# Remodelling a minibinder's interface with an archaeal ParB/Sulfiredoxin domain

The binder covered a patch of aromatic and aliphatic side chains, bordered by acidic residues and assembled from helices, strands and loops. The target was a ParB/Sulfiredoxin domain-containing protein from unclassified Candidatus Altiarchaeales, possibly a single domain of it, and the binder was a three-helix miniprotein of 69 residues. All structures and binding effects described here were computed, and however plausible, none was measured.

Target sequence: MVGERKMKTKKDYIPSPEHFKNLTIFREYPGAFIPKDKVPIDKIKISKKHLDFPNPVDEEEVSYIVNDFCLEGWEPIMIDKDYFLTDGQHRLEAAKRIGLKYIDVIIDNTEQFIQK

Starting binder: PPMTPAERRAERMAEEADRLTEELVKLPPEERTPAVKRMAAKGELSYPATKIIQLKLVKAYREEQEAAQ

The two are predicted to dock like this:
Amino acid sequence: MVGERKMKTKKDYIPSPEHFKNLTIFREYPGAFIPKDKVPIDKIKISKKHLDFPNPVDEEEVSYIVNDFCLEGWEPIMIDKDYFLTDGQHRLEAAKRIGLKYIDVIIDNTEQFIQK
Amino acid sequence: PPMTPAERRAERMAEEADRLTEELVKLPPEERTPAVKRMAAKGELSYPATKIIQLKLVKAYREEQEAAQ
């Protein structure tokens, strides 16, 4: 009888729901927060420059995201224009553990608006 | 339908940003950015919240300048 070989399907990418990219606060400041879909995770850099927001990776929080994955909470991470992570360290770590290759981001372009 | 958990989080962030901005504008304009940076350095603000508050302070300052003209 049939031993079937199942093609191993592994998701490389889980899109964040579109409403995260159209939140009122992002629309209030046009051009300040730029959504970008399907960014390669290996392009995202981590620098101590943005770690002055002291929020170290909490293993329990990462494990919760991985083990109790909820699409409703899968919001884009935030990076600066040079692809340095600025927010979403737990989601980025969870994405790596799940085996994703891509993640949706919001690019922080606020500098030009704040400097004006 | 009710908001998703993520939408609720974003709304709470926006409400907190408004509340903090209302307090920050009580300071002299030159003291506002340093106060936000101190709060962020203490871990009291997330990065997105910090940026949103900075944008709100720029708008408030412009409005104050127009009112003083």

Initially, binder helix 1 touched target His19, Phe20 and Glu75, while helix 3 ran from target Met78 across Phe33 to Ile114. A script chose the mutations, all in the binder, and each mutant was compared with the working design, the best one so far.

## Around target Met78, Phe33 and Ile114

Ala6→Arg + Ala41→Lys + Tyr47→Met was predicted to impair binding severely. Binder Tyr47 had rested on target Met78 and Thr86 and hydrogen-bonded to Asp108, while Ala6 had lain against target Phe20. Methionine lacks the hydroxyl and arginine is far bulkier than alanine, but no reliable pose emerged to show which mattered.

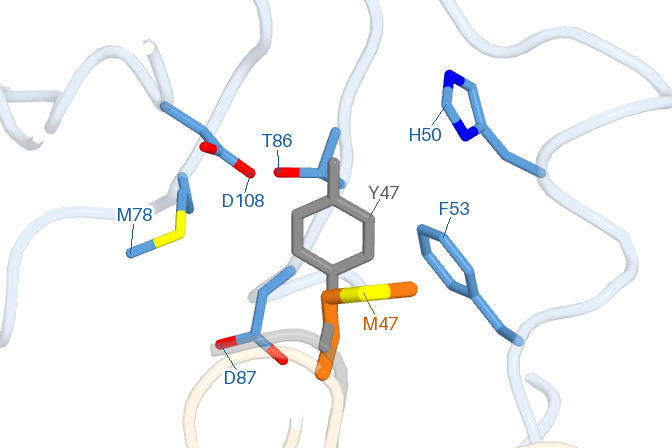
Tyr47→Met near target Met78, Thr86 and Asp108, with the old side chain gray, the new one orange and target residues blue. Only one of the repeated predictions is pictured each time, with dashes for its possible hydrogen bonds; the discussion ignores those that don't recur across predictions.

With Ala6→Arg + Lys51→Ile + Ile52→Leu + Val58→Arg, the modelled interface deteriorated sharply. Binder Lys51 and Ile52 had shared target Phe33, and Val58 had met target Ile114. Both arginines brought charge to nonpolar contacts, a possible cost, although the mutant could not be placed with confidence.

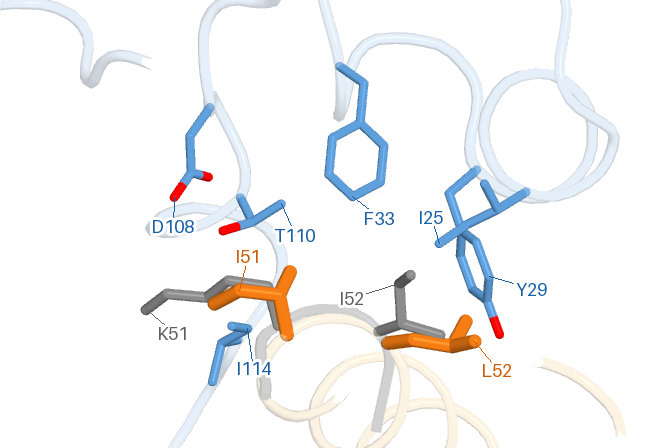
Lys51→Ile and Ile52→Leu beside target Ile25, Phe33 and Thr110.

The mutant Ala6→Val + Thr50→Ile + Leu55→Glu ranked far lower. Its pose was uncertain, but in helix 3, Leu55 had sat among target Tyr29, Phe33 and Thr110, where a carboxylate would probably lose water without gaining a charged partner. Binder Thr50 had made no lasting contact.

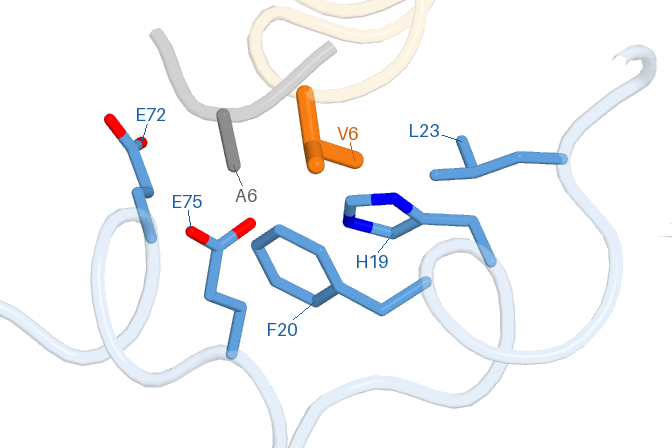
Ala6→Val laid onto the earlier pose, near target His19, Phe20 and Leu23.

A large loss of affinity was expected from Gly43→Ile + Tyr47→His + Pro48→His + Leu55→Ile. Three of these altered helix 3 residues that had lain on the target, including Pro48 against target Met78 and Asp87. Replacing the binder's loop glycine may also have strained its backbone. No dependable pose was obtained.

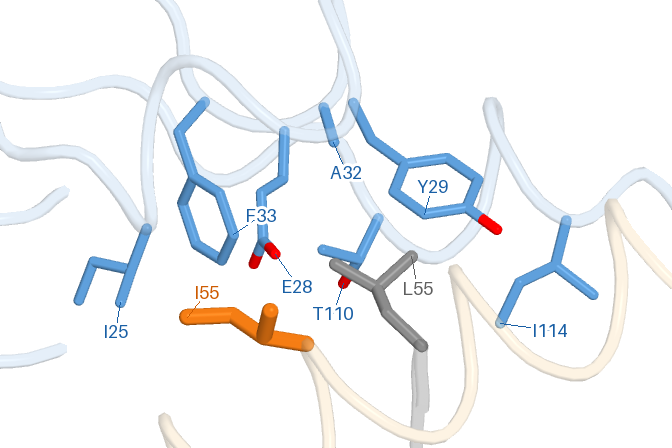
Leu55→Ile among target Tyr29, Ala32, Phe33 and Thr110.

Leu45→Lys + Val58→Ile + Arg62→Lys was predicted to destabilize the complex greatly. Binder Val58 had touched target Ile114, Arg62 had only grazed target Lys116, and loop residue Leu45 had no regular partner. These sparse contacts did not explain why the binder no longer settled into a clear position.

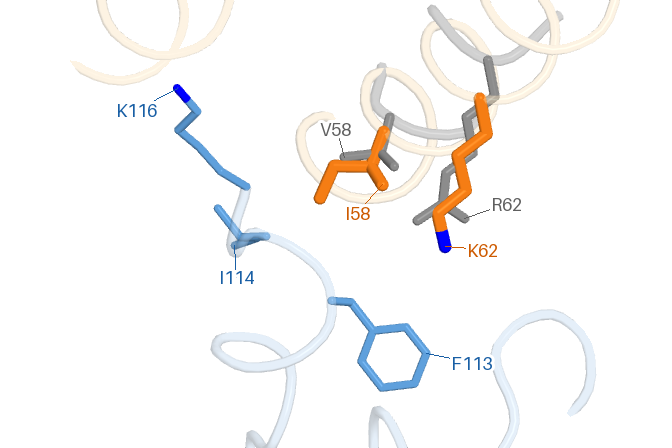
Val58→Ile and Arg62→Lys near target Phe113, Ile114 and Lys116.

## Around target His19 and Asp108

Ala6→Phe + Glu7→Ala + Ile52→Thr ranked lower. Binder Phe6 kept target Phe20 and also reached Cys70, Glu72 and Gly73, and binder Lys56 gained a salt bridge to target Glu28. However, Ala7 could not keep the hydrogen bond to target His19, and the smaller, polar Thr52 held target Ile25 but lost Phe33. These losses apparently outweighed the gains.

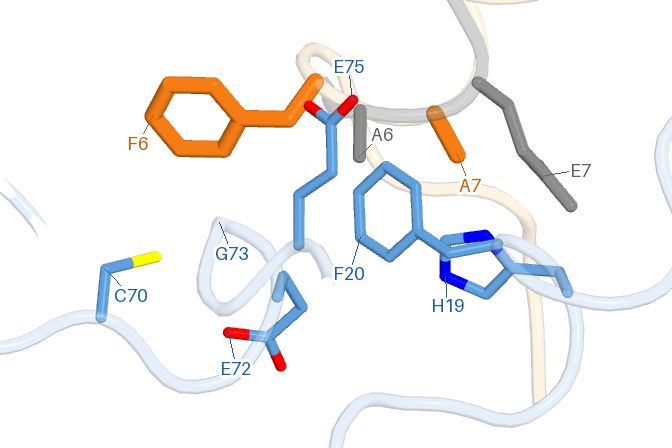
Ala6→Phe and Glu7→Ala beside target His19, Phe20 and Glu72.

The modelled interface deteriorated markedly with Glu7→Asp + Lys51→Arg + Ile52→Met + Lys56→Glu. Binder Arg51 formed salt bridges to target Asp108 and Glu111, and Glu56 hydrogen-bonded to target Tyr29. Yet binder positions 51 and 52 both left target Phe33, and the shorter Asp7 scarcely reached target His19. New polar bonds seemed a poor exchange for that packing.

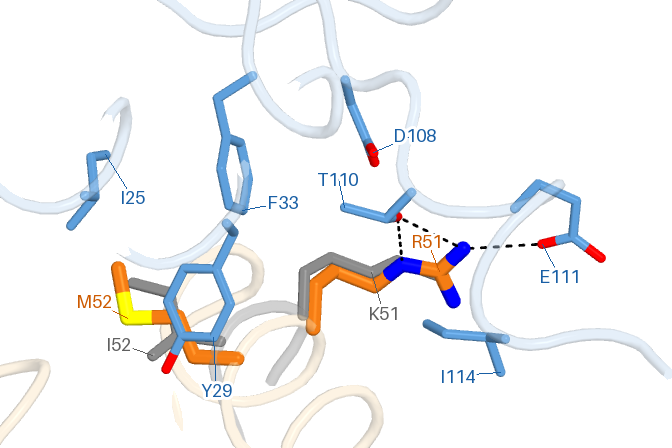
Lys51→Arg and Ile52→Met near target Ile25, Phe33, Asp108 and Glu111.

Ala41→Gln + Pro48→Lys + Lys51→Met + Arg62→Met was expected to reduce affinity substantially. Binder positions 41 and 62 had been peripheral, whereas Pro48 and Lys51 had lain on target Met78 and Phe33, respectively. A long, charged lysine may fit poorly in the proline's place, but there was no trustworthy pose to confirm this.

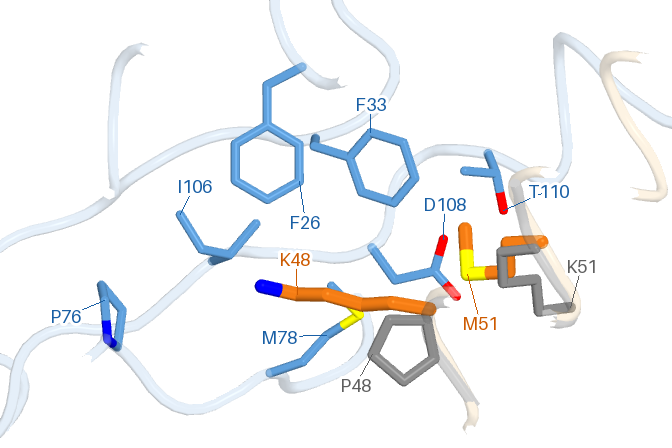
Lys51→Met and Pro48→Lys laid onto the earlier pose, near target Phe33, Met78 and Asp108.

For Thr4→Leu + Ala41→Leu + Tyr47→His + Gln54→His, the prediction was much weaker binding. The histidines replaced binder residues that had contacted target Met78, Thr86, Asp108 and Ile114, while the leucines fell at marginal positions. The binding geometry was unresolved, as was the cause.

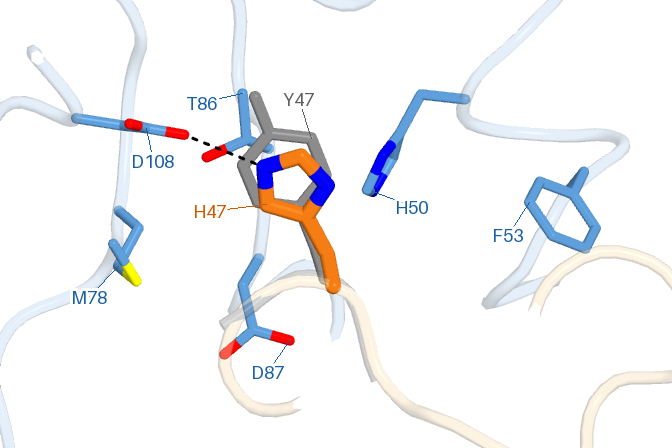
Tyr47→His beside target Met78, Thr86, Asp87 and Asp108.

Ala14→Ser + Thr50→Ser + Lys51→Arg + Val58→Pro ranked much lower. Binder Arg51 again paired with target Asp108 and left Phe33. Binder Pro58 lost target Ile114 and, lacking a backbone NH, may have distorted helix 3. The serines changed little at the interface.

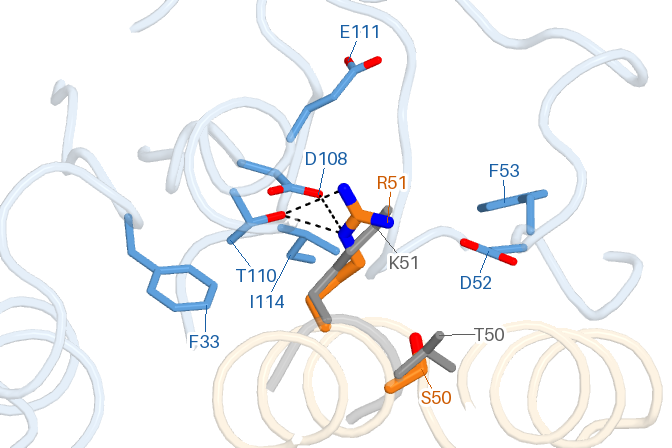
Lys51→Arg and Thr50→Ser near target Phe33, Asp108 and Thr110.

## Around target Phe20, Asp87 and Tyr29

Ala10→Trp + Tyr47→Glu + Val58→Ala was predicted to improve binding, and became the working design. In helix 1, Ala10 had only brushed target Leu23, whereas Trp10 lay against target Phe20, Leu23, Ile25, Phe26, Met78 and Ile106. Binder Glu7 exchanged its hydrogen bond to target His19 for one to the Phe20 backbone, and Ala58 kept target Ile114.

Binder Glu47, by contrast, gave up the tyrosine's Met78 contact and hydrogen bond, and put a negative charge near target Asp108. Filling a hydrophobic hollow with the indole ring was the likeliest source of the gain, although no mutant isolated it.

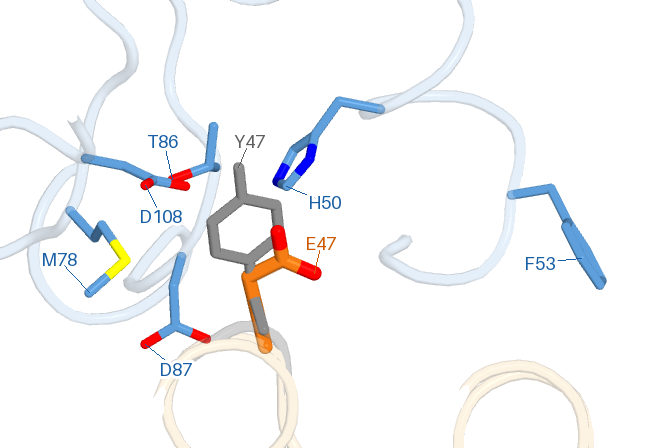
Tyr47→Glu near target Met78, Thr86, Asp87 and Asp108.

Pro5→Glu + Glu7→Val + Ala58→Leu + Lys59→Gly was predicted to destabilize the complex strongly. Binder Val7 kept only target Phe20, losing the backbone hydrogen bond and the contacts with Pro17, His19 and Leu23. Binder Glu5 and Leu58 hardly met target Glu72 and Ile114, and Gly59 left target Tyr29. Both ends of the interface appeared to loosen.

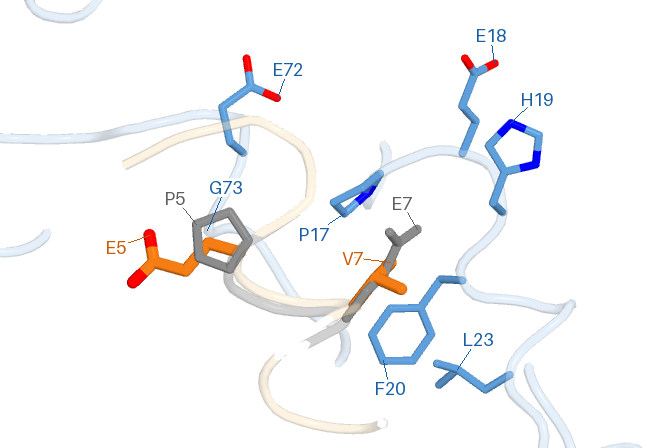
Glu7→Val and Pro5→Glu beside target Pro17, His19, Phe20 and Glu72.

A far lower ranking followed Glu47→Gln + Gln54→Ile + Ala58→Arg + Tyr61→Arg. Binder Gln47 removed the repulsion with target Asp108 but lost Thr86. Binder Ile54 no longer reached target Ile114, though Arg58 did, and binder Asp18 came close to the like-charged target Glu28. Any benefit of neutralizing position 47 was evidently outweighed.

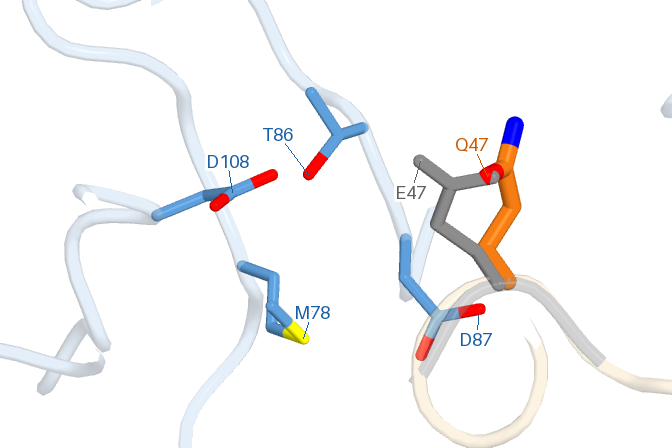
Glu47→Gln near target Thr86, Asp87 and Asp108.

Thr33→Val + Glu47→Arg + Leu55→Phe was expected to reduce affinity greatly. Binder Arg47 hydrogen-bonded to the target Thr86 backbone but formed no salt bridge, Phe55 kept the leucine's partners, and Val33 stayed off the target. Binder Trp10 lost target Phe26, perhaps through a small shift, but the contacts did not account for so large a drop.

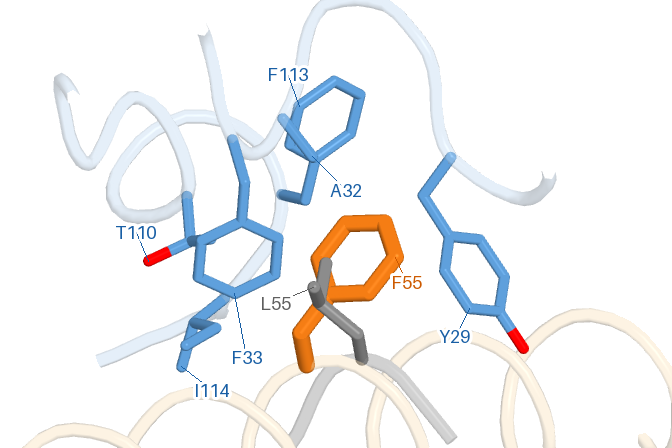
Leu55→Phe among target Tyr29, Ala32, Phe33, Thr110 and Phe113.

With Arg9→Asp + Leu55→Gln + Lys56→Glu, the modelled interface deteriorated badly. The charge reversals removed the salt bridges from binder Arg9 to target Glu75 and from Lys56 to target Glu28. The binder adopted a different pose, with Gln55 moving from the aromatic cluster toward target Met78, Thr86 and Asp108. Those charge pairs and the leucine had probably helped to orient it.

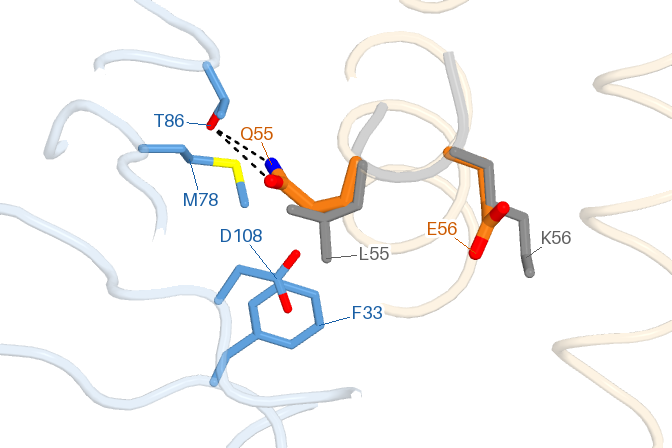
Leu55→Gln and Lys56→Glu near target Phe33, Met78, Thr86 and Asp108, with the old binder laid onto the new pose.

## Around target Ile25 and Ile114

Ala14→Asn + Thr33→Asn + Lys51→Leu + Gln54→Met was expected to enhance affinity, and all four mutations were carried forward. Two previously unengaged binder positions found partners: Asn14 touched target Ile25 and hydrogen-bonded to Glu28, and Asn33, in helix 2, bonded to the target Gln115 backbone. Binder Glu11 also gained a hydrogen bond to target Thr24.

Binder Leu51 gave up the salt bridge that the lysine had by then formed with target Asp108, but stayed on Phe33, while Met54 stayed on target Ile114. Nonpolar side chains plausibly suited these surfaces, though the individual contributions could not be separated.

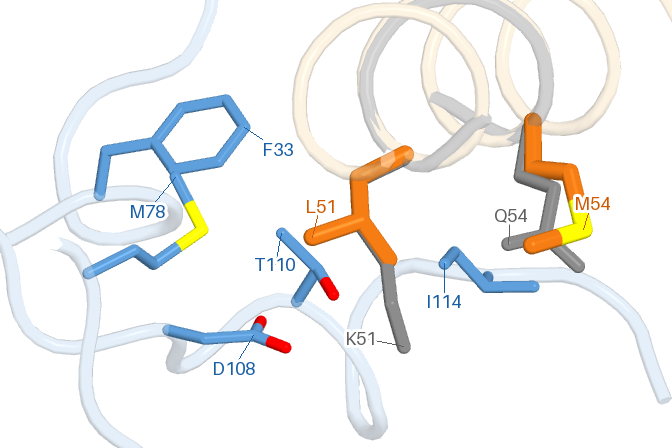
Lys51→Leu and Gln54→Met beside target Phe33, Asp108 and Ile114.

Glu7→Arg + Glu47→Asp + Met54→Ala + Lys56→Tyr ranked far below the working design. Binder Glu7 had accepted hydrogen bonds from the target backbone at His19 and Phe20, a role that arginine's side chain cannot fill. Binder Lys56 had paired with target Glu28, and Met54 had covered target Ile114. Losing these interactions may explain why no convincing pose was found.

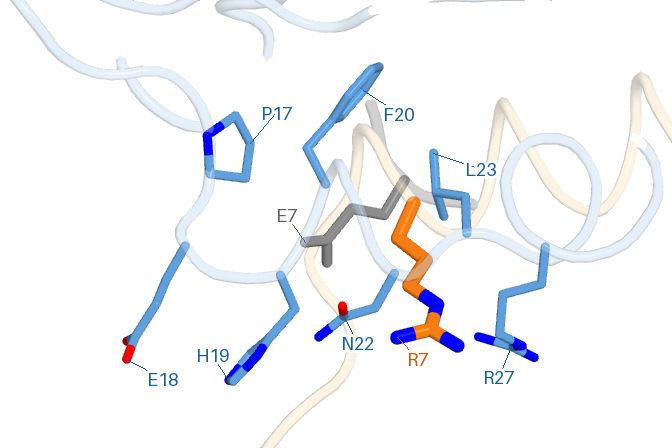
Glu7→Arg laid onto the earlier pose, near target Pro17, His19, Phe20 and Leu23.

Trp10→Val + Glu11→Arg + Ile52→Leu + Leu55→Arg was predicted to impair binding drastically. Valine is too small to span the hollow that binder Trp10 had filled, and cannot reproduce its hydrogen bond to target Glu75. The arginines replaced the binder's link to target Thr24 and its leucine between target Tyr29 and Phe33. With the pose undetermined, these remained only likely causes.

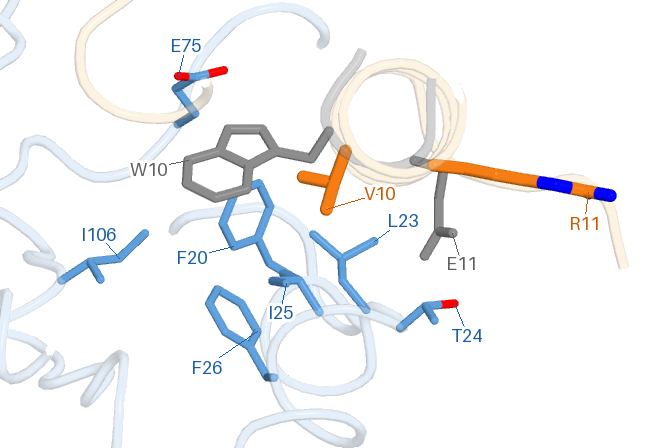
Trp10→Val and Glu11→Arg laid onto the earlier pose, near target Phe20, Thr24, Ile25 and Phe26.

## The interface as a whole

The best design carried Ala10→Trp + Ala14→Asn + Thr33→Asn + Tyr47→Glu + Lys51→Leu + Gln54→Met + Val58→Ala. It ranked far higher than the starting binder, and its interface was predicted with confidence.

Final binder: PPMTPAERRWERMNEEADRLTEELVKLPPEERNPAVKRMAAKGELSEPATLIIMLKLAKAYREEQEAAQ

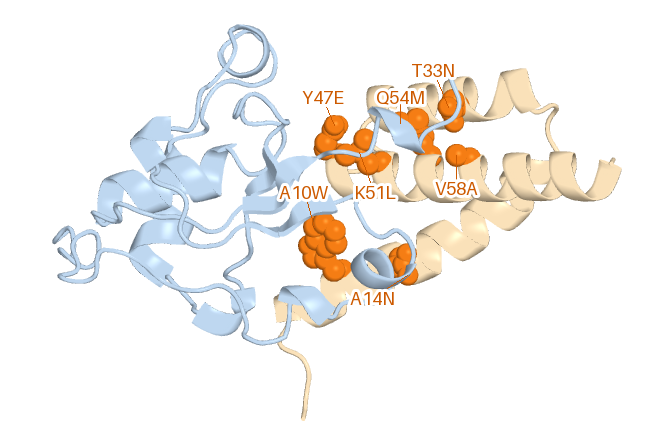
The final complex, with the target pale blue, the binder pale orange and the side chains that differ from the start as orange spheres.

Because mutations always came in groups, the preferences at single positions were inferred. The predictions favored two hydrophobic anchors: a large aromatic at binder position 10, against target Phe20, Leu23, Ile25, Phe26 and Ile106, and leucine at binder position 55, among target Tyr29, Phe33 and Phe113. In support, binder Leu51 and Ile52 covered target Phe33, Pro48 met target Met78, and Met54 and a small Ala58 flanked target Ile114.

Around these anchors, the models favored glutamates at binder positions 7 and 11 to bond with the target backbone, and basic residues at 9 and 56 to pair with target Glu75 and Glu28. Asparagines at binder positions 14 and 33 supplied further hydrogen bonds. Binder Glu47, next to target Asp108, may merely have been tolerated.

The predictions argued against polar or charged residues at binder position 55, a small residue at 10, proline within helix 3 at 58, reversal of the paired charges, and salt bridges gained at the expense of packing on target Phe33.